# Replacements in an antibody Fv against Campanilevirus glutaredoxin

The target is glutaredoxin from Campanilevirus.

Target sequence: MITIMSKEGCPYCERAIKISEIRGVNHLVLKLGSDFSREEMIAKAPKGHETFPLILDHKDQPIGGFKEYSEWLVNGGK

Starting Fv, numbered sequentially along each chain: VH: EVQLQQSGPELVKPGASVKMSCKASGYTLTNSHIHWVKQKPGQGLEWIGYIYPGDGSTKYNEKFKGKATLTSDKSSSTAYMELSSLTSEDSAVYYCARLKKPEYWGQGTLVTVSA VL: DIVMTQSPATLSVTPGDRVSLSCRASQSIVKQVHWYRQKSHESPRLLIKYASFLESGIPSRFSGSGSGSDFTLSINSVEPEDVGVYYCQNVLLFPLTFGSGTKLEIK

Folding the sequences together gives this model.
């Protein structure tokens, strides 16, 4: 199950969720503030990634943001 | 500089098989998928499938199952595609590509099936 | 399979013209479309990722827009080097289907 670390009012977060639904990818959506802090997101992210969304694979390893996730989906989840 | 270098043109007879190569160079050996694309003369592009050289796993467009076989040799950073039971419908240019940033395409391999 | 429908099939223009190329998916692919240009006797070249992200090294006269099932590639001032066939590609659902292409010609 992949994890989408999201925030309110984030179009790329909404897109990441929507493409996960269409692809049938099991996913968990976490919200900034209620589920994690910005510091926690940055700590899990690749160096230099400070934007939303942050997507994690099933081993809680960073996939990246929306573009990286989109690429990951068309490359067999790797 | 990253390159995908494809093998040269093939002239083959109906019913035969052909195997072409796609060699990656100019980068550290990586676990990157190699995608294959067909283009018949004067026509559009068709996605064939991909291979992941790291573990040999593949995905095929259903249209090409039984026609195309994708393999790789990670020690030489080379991906291969074999086309079997060739017919005139298989006459095309075949591209390999990395659909990962940055994106790279090979120069294409022309296959001509002629009696 | 997602069918990608491109129009027009051929577009003849004068250098300096603003043009728009259409691509329609048979179902919503959100923004998961790539655009390529293929010049004669060359490999396809990626221009735009995920509907609107301009690929590095591509001139700013190229832009993309759209969401859902309707997408547009725009060139705000066509140059002679832009001659070629333009393809859209579904990058959401396998197989990763391409459109039939729009041929851009100079008058």
């Amino acid at each position: 199950m992949i994890t989408i670390m999201s925030k309110e009012g984030c179009p790329y977060c909404e897109r990441a969720i929507k493409i996960s639904e269409i692809r049938g990818v099991n996913h968990l959506v976490l919200k900034l503030g209620s589920d994690f802090s910005r510091e926690e997101m940055i700590a899990k992210a690749p160096k230099g990634h400070e934007t939303f969304p942050l997507i994690l694979d099933h081993k809680d390893q960073p996939i990246g943001g929306f573009k990286e996730y989109s690429e990951w989906l068309v490359n067999g989840g790797k | 500089e990253v390159q995908l270098q494809q093998s040269g043109p093939e002239l083959v007879k109906p019913g035969a098989s052909v195997k072409m190569s796609c060699k990656a160079s100019g980068y550290t050996l990586t676990n990157s998928h190699i995608h294959w694309v067909k283009q018949k003369p004067g026509q559009g592009l068709e996605w064939i499938g991909y291979i992941y050289p790291g573990d040999g796993s593949t995905k095929y467009n259903e249209k090409f199952k039984g026609k195309a076989t994708l393999t790789s040799d990670k020690s030489s950073s080379t991906a291969y595609m074999e086309l079997s039971s060739l017919t005139s419908e298989d006459s095309a240019v075949y591209y390999c590509a990395r659909l990962k940033k940055p994106e790279y395409w090979g120069q294409g391999t022309l296959v001509t099936v002629s009696a | 399979d997602i069918v990608m429908t491109q129009s027009p099939a051929t577009l003849s223009v004068t250098p300096g013209d603003r043009v728009s190329l259409s691509c329609r998916a048979s179902q919503s692919i959100v923004k998961q479309v790539h655009w390529y240009r293929q010049k004669s006797h060359e490999s396809p070249r990626l221009l735009i990722k995920y509907a609107s992200f301009l690929e590095s090294g591509i001139p700013s006269r190229f832009s993309g827009s759209g969401s859902g099932s309707d997408f547009t590639l725009s060139i705000n001032s066509v140059e002679p080097e832009d001659v070629g066939v333009y393809y859209c590609q579904n990058v959401l659902l396998f197989p990763l289907t391409f459109g039939s292409g729009t041929k851009l010609e100079i008058k």

All structures and binding effects described here are computed, and none has been measured experimentally.

## 1. Alanine in place of VL Val30

With alanine in place of VL Val30, the mutant scores far below the starting design, which remains the current lead. This CDR-L1 valine rests against Arg15, Lys18 and Ile19 on a target helix. The mutant cannot be placed reliably on the target, suggesting that a methyl group is too small to cover this patch.

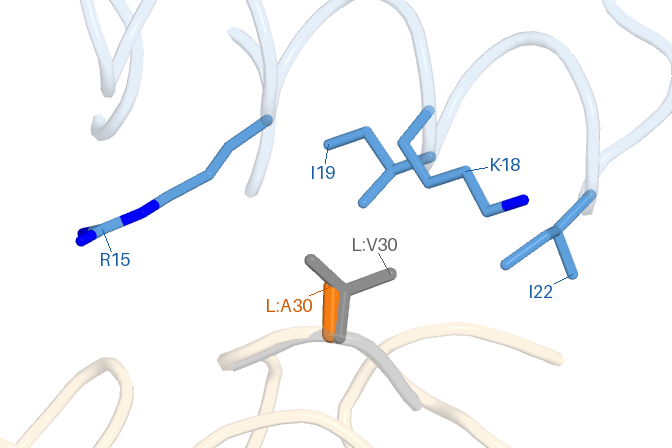
Alanine (orange) in place of VL Val30 (gray), overlaid on the earlier pose, with target Arg15, Lys18, Ile19 and Ile22 in blue. Each close-up shows one of several predicted models, with close polar atoms joined by dashes; the text goes by what most predictions agree on, which may be fewer bonds.

## 2. Aspartate in place of VH Lys100

Aspartate in place of VH Lys100, in CDR-H3, is predicted to diminish binding. Lysine lies against target Glu71, whereas the mutant adopts a different pose in which aspartate only grazes target Met1. Repulsion between aspartate and glutamate may disfavor the original arrangement.

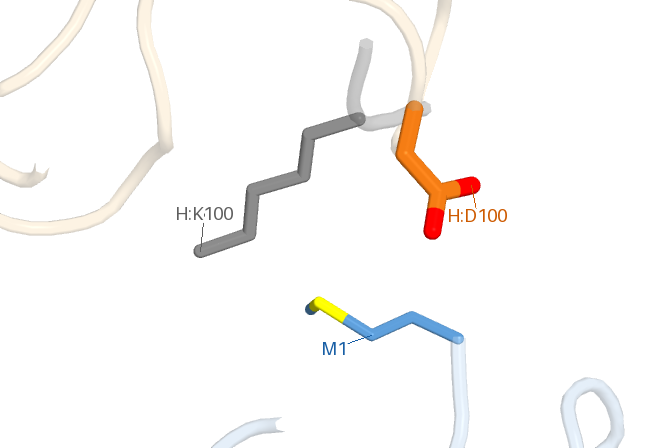
Aspartate in place of VH Lys100, with target Met1 and the earlier binder overlaid on the new pose.

## 3. Glutamine in place of VL Leu93

Predicted affinity falls sharply with glutamine in place of VL Leu93. The CDR-L3 leucine contacts target Ile22 and Arg23, and the mutant yields no dependable binding mode. A polar amide is probably a poor partner for isoleucine and the aliphatic stem of arginine.

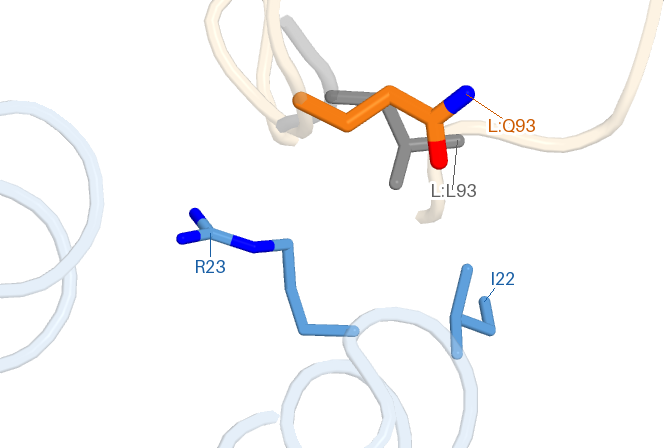
Glutamine in place of VL Leu93, overlaid on the earlier pose, with target Ile22 and Arg23.

## 4. Arginine in place of VH Tyr50

Arginine in place of VH Tyr50, in CDR-H2, is predicted to be severely damaging. Tyrosine only brushes target Val74, Asn75 and Gly76, and the mutant's pose is uncertain, so the contacts do not explain the size of the loss.

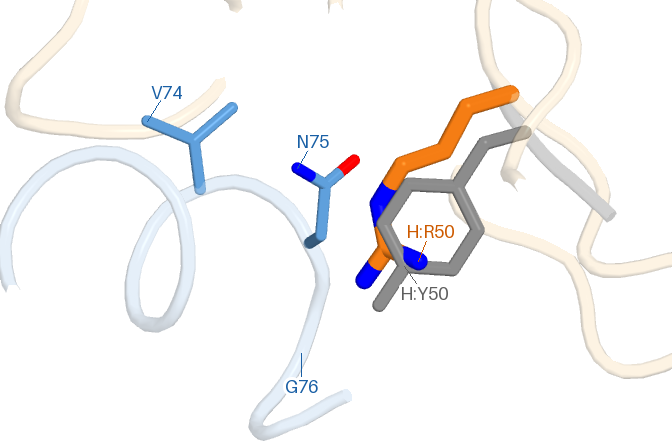
Arginine in place of VH Tyr50, with target Val74, Asn75 and Gly76.

## 5. Glutamate in place of VL Gln32

Glutamate in place of VL Gln32, in CDR-L1, is inferior by the score. It preserves the contact with target Ile19 and the hydrogen bond to Ser70, and adds a salt bridge to Arg15, which also gains backbone hydrogen bonds from VL Lys31 and Tyr50. However, VL Phe94 loses its packing against target Arg23, as does VL Leu96 against target Val74. These losses, or the cost of desolvating a carboxylate, may outweigh the new bonds.

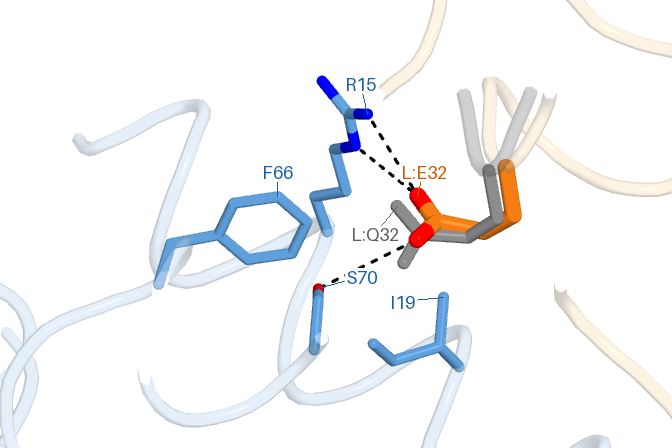
Glutamate in place of VL Gln32, with target Arg15, Ile19, Phe66 and Ser70.

## 6. Phenylalanine and isoleucine in place of VL Leu92 and Leu93

A mutant with phenylalanine in place of VL Leu92 and isoleucine in place of VL Leu93 scores far below the current lead. Together the leucines cover target Ile19, Ile22 and Arg23, and no reliable complex emerges without them. Both replacements are hydrophobic, which suggests that shape matters, although neither can be blamed individually.

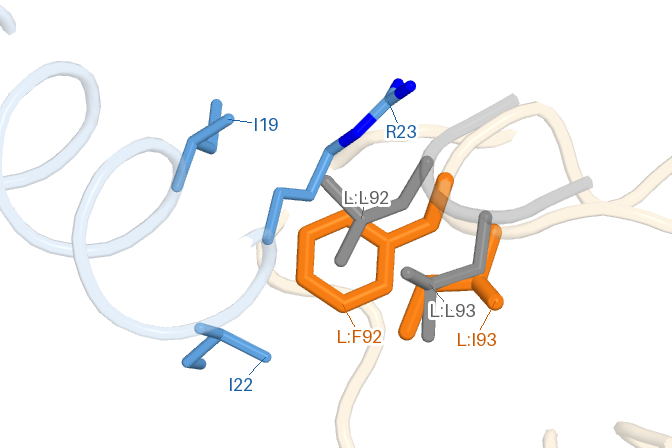
Phenylalanine and isoleucine in place of VL Leu92 and Leu93, with target Ile19, Ile22 and Arg23.

## 7. Glycine in place of VL Leu96

Glycine in place of VL Leu96 is predicted to diminish binding greatly. Leucine meets target Val74, while the mutant has no well-defined pose. Removing the side chain may leave a cavity or loosen CDR-L3.

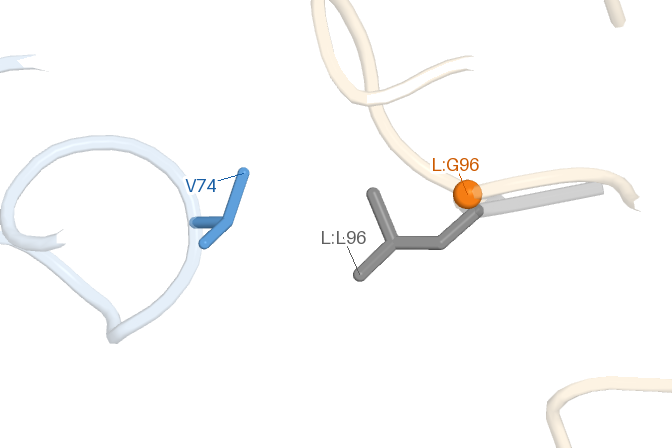
Glycine in place of VL Leu96, overlaid on the earlier pose, with target Val74.

## 8. Isoleucine in place of VL Val30

Isoleucine in place of VL Val30 is predicted to be tolerated, scoring about level with the current lead. It keeps valine's contacts and reaches target Ile22, while VH Tyr50 settles against target Gly76. Possibly offsetting this, VH Ser57 loses its hydrogen bond to target Lys78, and VL Leu92 its packing against target Arg23. Valine is retained.

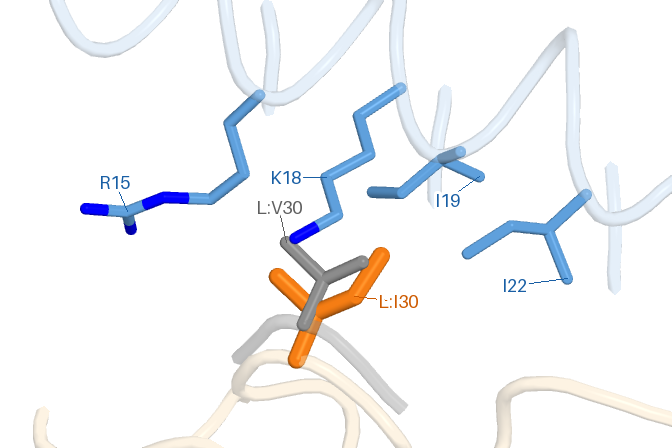
Isoleucine in place of VL Val30, with target Arg15, Lys18, Ile19 and Ile22.

## 9. Tryptophan in place of VL Tyr50

Predicted affinity rises with tryptophan in place of VL Tyr50, and this mutant becomes the current lead. The CDR-L2 tyrosine lies against target Phe66, Lys67 and Ser70 and hydrogen-bonds to the Glu71 backbone. Tryptophan gives up that bond but extends the packing to Glu71 and Val74, and broader coverage of the helix plausibly accounts for the gain. Elsewhere, VH Tyr50 gains contact with target Gly76, and VL Leu96 eases away from target Val74.

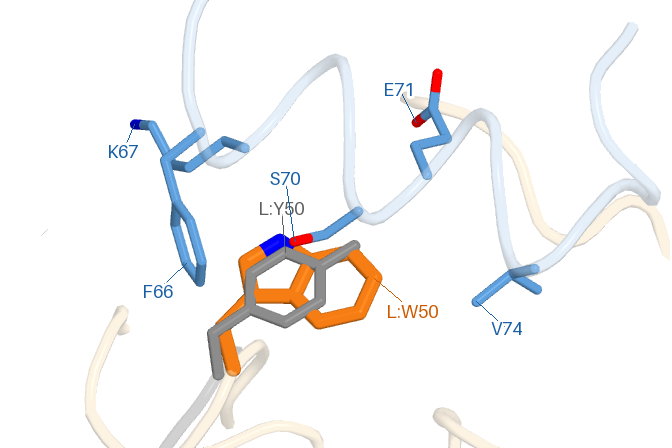
Tryptophan in place of VL Tyr50, with target Phe66, Lys67, Ser70, Glu71 and Val74.

## 10. Valine and alanine in place of VL Leu92 and Leu96

Combining valine in place of VL Leu92 with alanine in place of VL Leu96 is far inferior by the score. In the current lead, the first leucine contacts target Ile19 and Ile22, and the second skims Val74. The mutant cannot be positioned with confidence. Shorter side chains may underfill the interface, but their separate effects are unresolved.

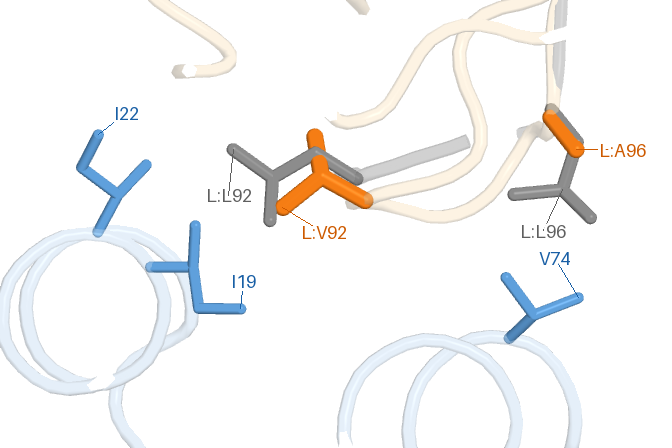
Valine and alanine in place of VL Leu92 and Leu96, overlaid on the earlier pose, with target Ile19, Ile22 and Val74.

## 11. Glycine in place of VL Leu93

Glycine in place of VL Leu93 is predicted to be highly damaging. Leucine's packing against target Ile22 and Arg23 shrinks to a marginal contact with Arg23. VL Trp50 and Phe94 also lose their hold on target Val74 and Arg23, respectively. Together with the glutamine mutant, this points to a need for nonpolar bulk here.

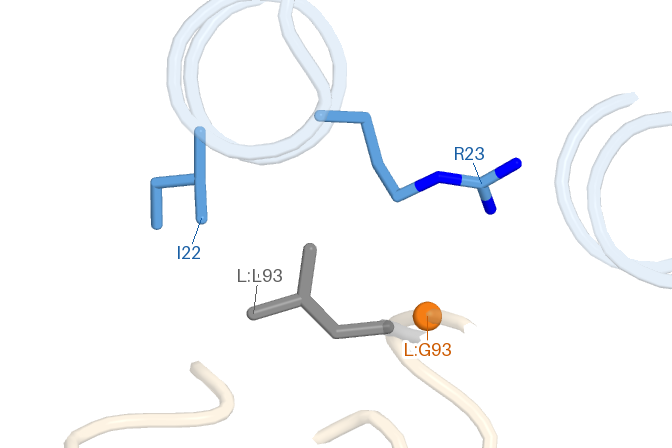
Glycine in place of VL Leu93, with target Ile22 and Arg23.

## 12. Leucine in place of VL Phe94

With leucine in place of VL Phe94, predicted affinity falls steeply. The CDR-L3 phenylalanine sits against target Arg23, and the mutant gives no trustworthy pose. A flat aromatic ring may suit arginine in a way that a branched aliphatic group cannot.

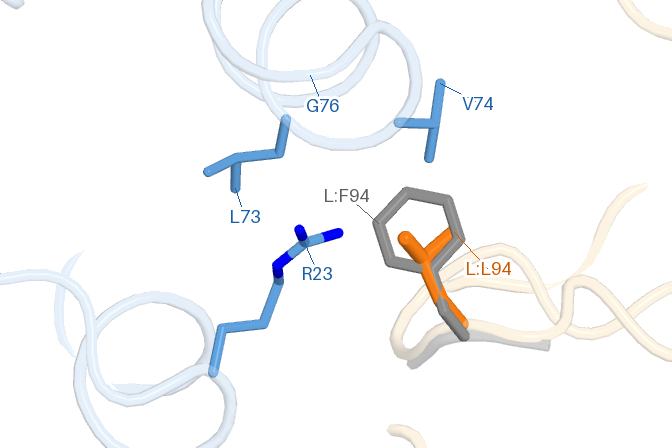
Leucine in place of VL Phe94, with target Arg23, Leu73, Val74 and Gly76.

## 13. Leucine and glycine in place of VL Phe53 and Phe94

The mutant carrying leucine in place of VL Phe53 and glycine in place of VL Phe94 scores far below the current lead. It lacks both the CDR-L2 ring that contacts target Tyr12 and Lys67 and the CDR-L3 ring beside Arg23, and its binding mode is unresolved. The preceding mutant suggests that losing VL Phe94 could suffice.

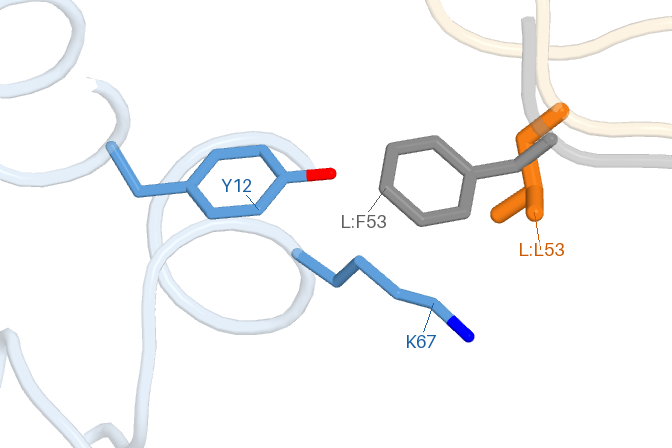
Leucine in place of VL Phe53, with target Tyr12 and Lys67.

## 14. Phenylalanine in place of VH Leu99

Phenylalanine in place of VH Leu99 is predicted to boost binding and is carried forward. This CDR-H3 position keeps its backbone hydrogen bond to target Asn75, and the ring now reaches target Val74. The gain probably comes from adding hydrophobic contact without disturbing the polar one.

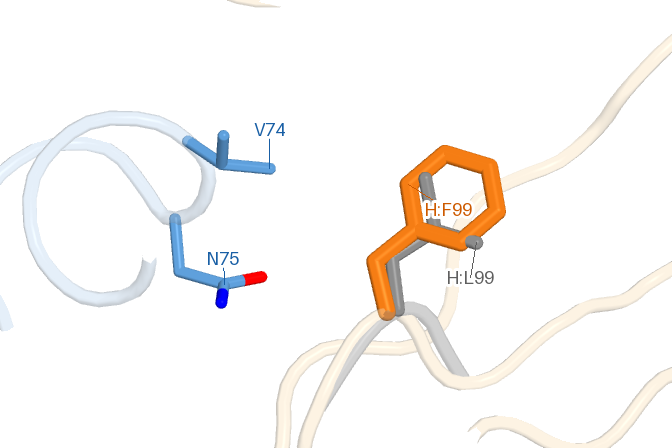
Phenylalanine in place of VH Leu99, with target Val74 and Asn75.

## 15. Glycine and glutamine in place of VL Ser28 and Lys31

With glycine in place of VL Ser28 and glutamine in place of VL Lys31, the mutant is superior by the score and becomes the current lead. Both positions are in CDR-L1. Glycine, like serine, makes only glancing contact with target Ile22. Lysine holds a positive charge near target Arg15, whereas glutamine hydrogen-bonds to that arginine and contacts target Phe66. Relief of repulsion is a likely explanation, although neither replacement is tested alone.

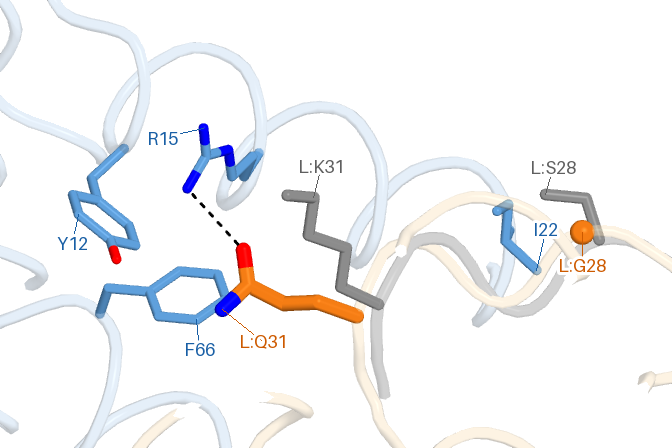
Glycine and glutamine in place of VL Ser28 and Lys31, with target Tyr12, Arg15, Ile22 and Phe66.

## 16. Asparagine in place of VL Leu92

Asparagine in place of VL Leu92 is predicted to diminish binding substantially. The backbone hydrogen bond to target Arg23 survives, but packing against Ile19 and Ile22 disappears. Among other shifts, VL Leu93 and Phe94 lose their packing against target Ile22 and Arg23, respectively. A short polar side chain appears ill suited to the two isoleucines.

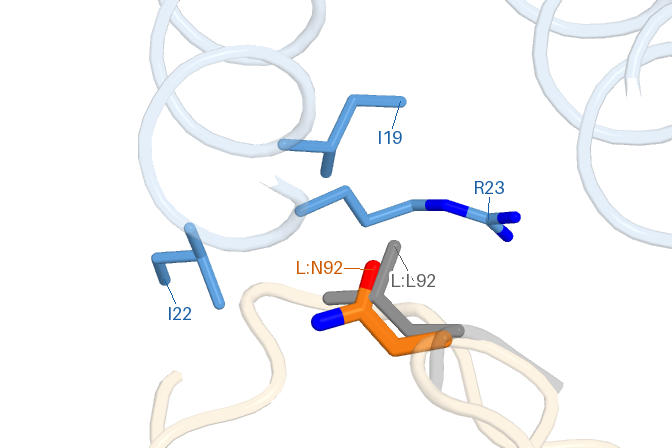
Asparagine in place of VL Leu92, with target Ile19, Ile22 and Arg23.

## 17. Tryptophan and leucine in place of VH Asp55 and VL Phe53

With tryptophan in place of VH Asp55 and leucine in place of VL Phe53, predicted affinity falls sharply. The CDR-H2 aspartate forms a salt bridge with target Lys78, whereas tryptophan finds no consistent partner, and VH His33, Tyr52 and Ser57 also release that lysine. Leucine keeps contact with target Lys67 but loses Tyr12. Either replacement, or both, could be responsible.

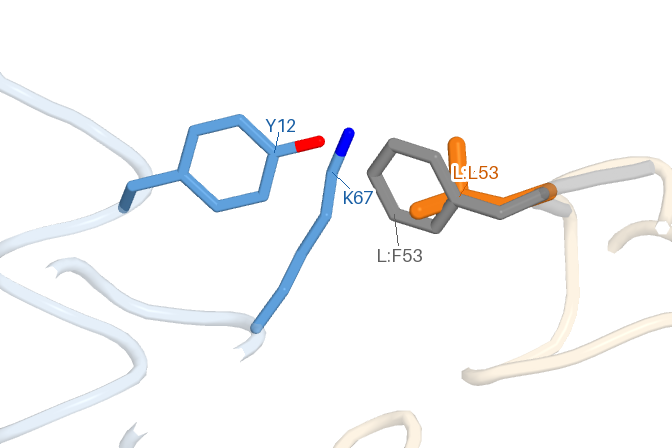
Leucine in place of VL Phe53, with target Tyr12 and Lys67.

## Final design and target preferences

The best design carries VH Phe99 and VL Gly28, Gln31 and Trp50. It scores far above the starting Fv, and its interface is predicted with confidence.

Final Fv: VH: EVQLQQSGPELVKPGASVKMSCKASGYTLTNSHIHWVKQKPGQGLEWIGYIYPGDGSTKYNEKFKGKATLTSDKSSSTAYMELSSLTSEDSAVYYCARFKKPEYWGQGTLVTVSA VL: DIVMTQSPATLSVTPGDRVSLSCRASQGIVQQVHWYRQKSHESPRLLIKWASFLESGIPSRFSGSGSGSDFTLSINSVEPEDVGVYYCQNVLLFPLTFGSGTKLEIK

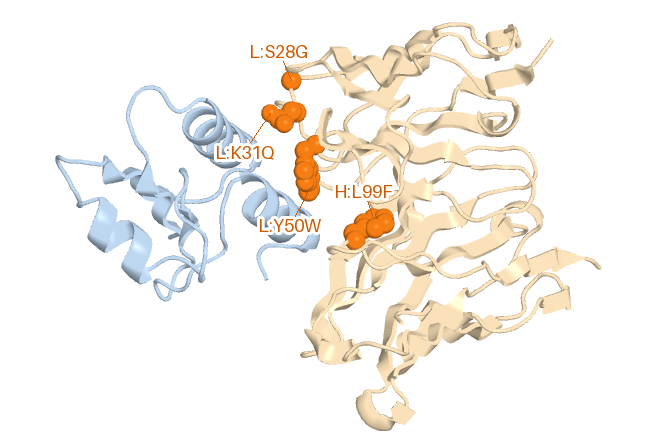
The final complex, with the target pale blue, the binder pale orange and side chains that differ from the start as orange spheres.

Along the target helix from Arg15 to Arg23, the predictions favor nonpolar side chains of particular shapes: valine or isoleucine at VL 30, leucines at VL 92 and 93, and phenylalanine at VL 94. Near target Arg15, they favor neutral glutamines at VL 31 and 32, the former assessed only alongside VL Gly28.

Along the target helix from Phe66 to Asn75, large aromatics at VL 50 and VH 99 are predicted to be advantageous, and both reach target Val74. The favored interface also keeps VL Phe53 against target Tyr12 and Lys67, VH Lys100 beside target Glu71, VH His33 and His35 bonded to target Asn75, and VH Asp55 paired with target Lys78.

The predictions argue against small or polar replacements for the CDR-L3 hydrophobic residues, including VL Leu96, and against leucine at VL 94, alanine at VL 30 and arginine at VH 50. They also disfavor aspartate at VH 100 and glutamate at VL 32, even though the latter adds a salt bridge.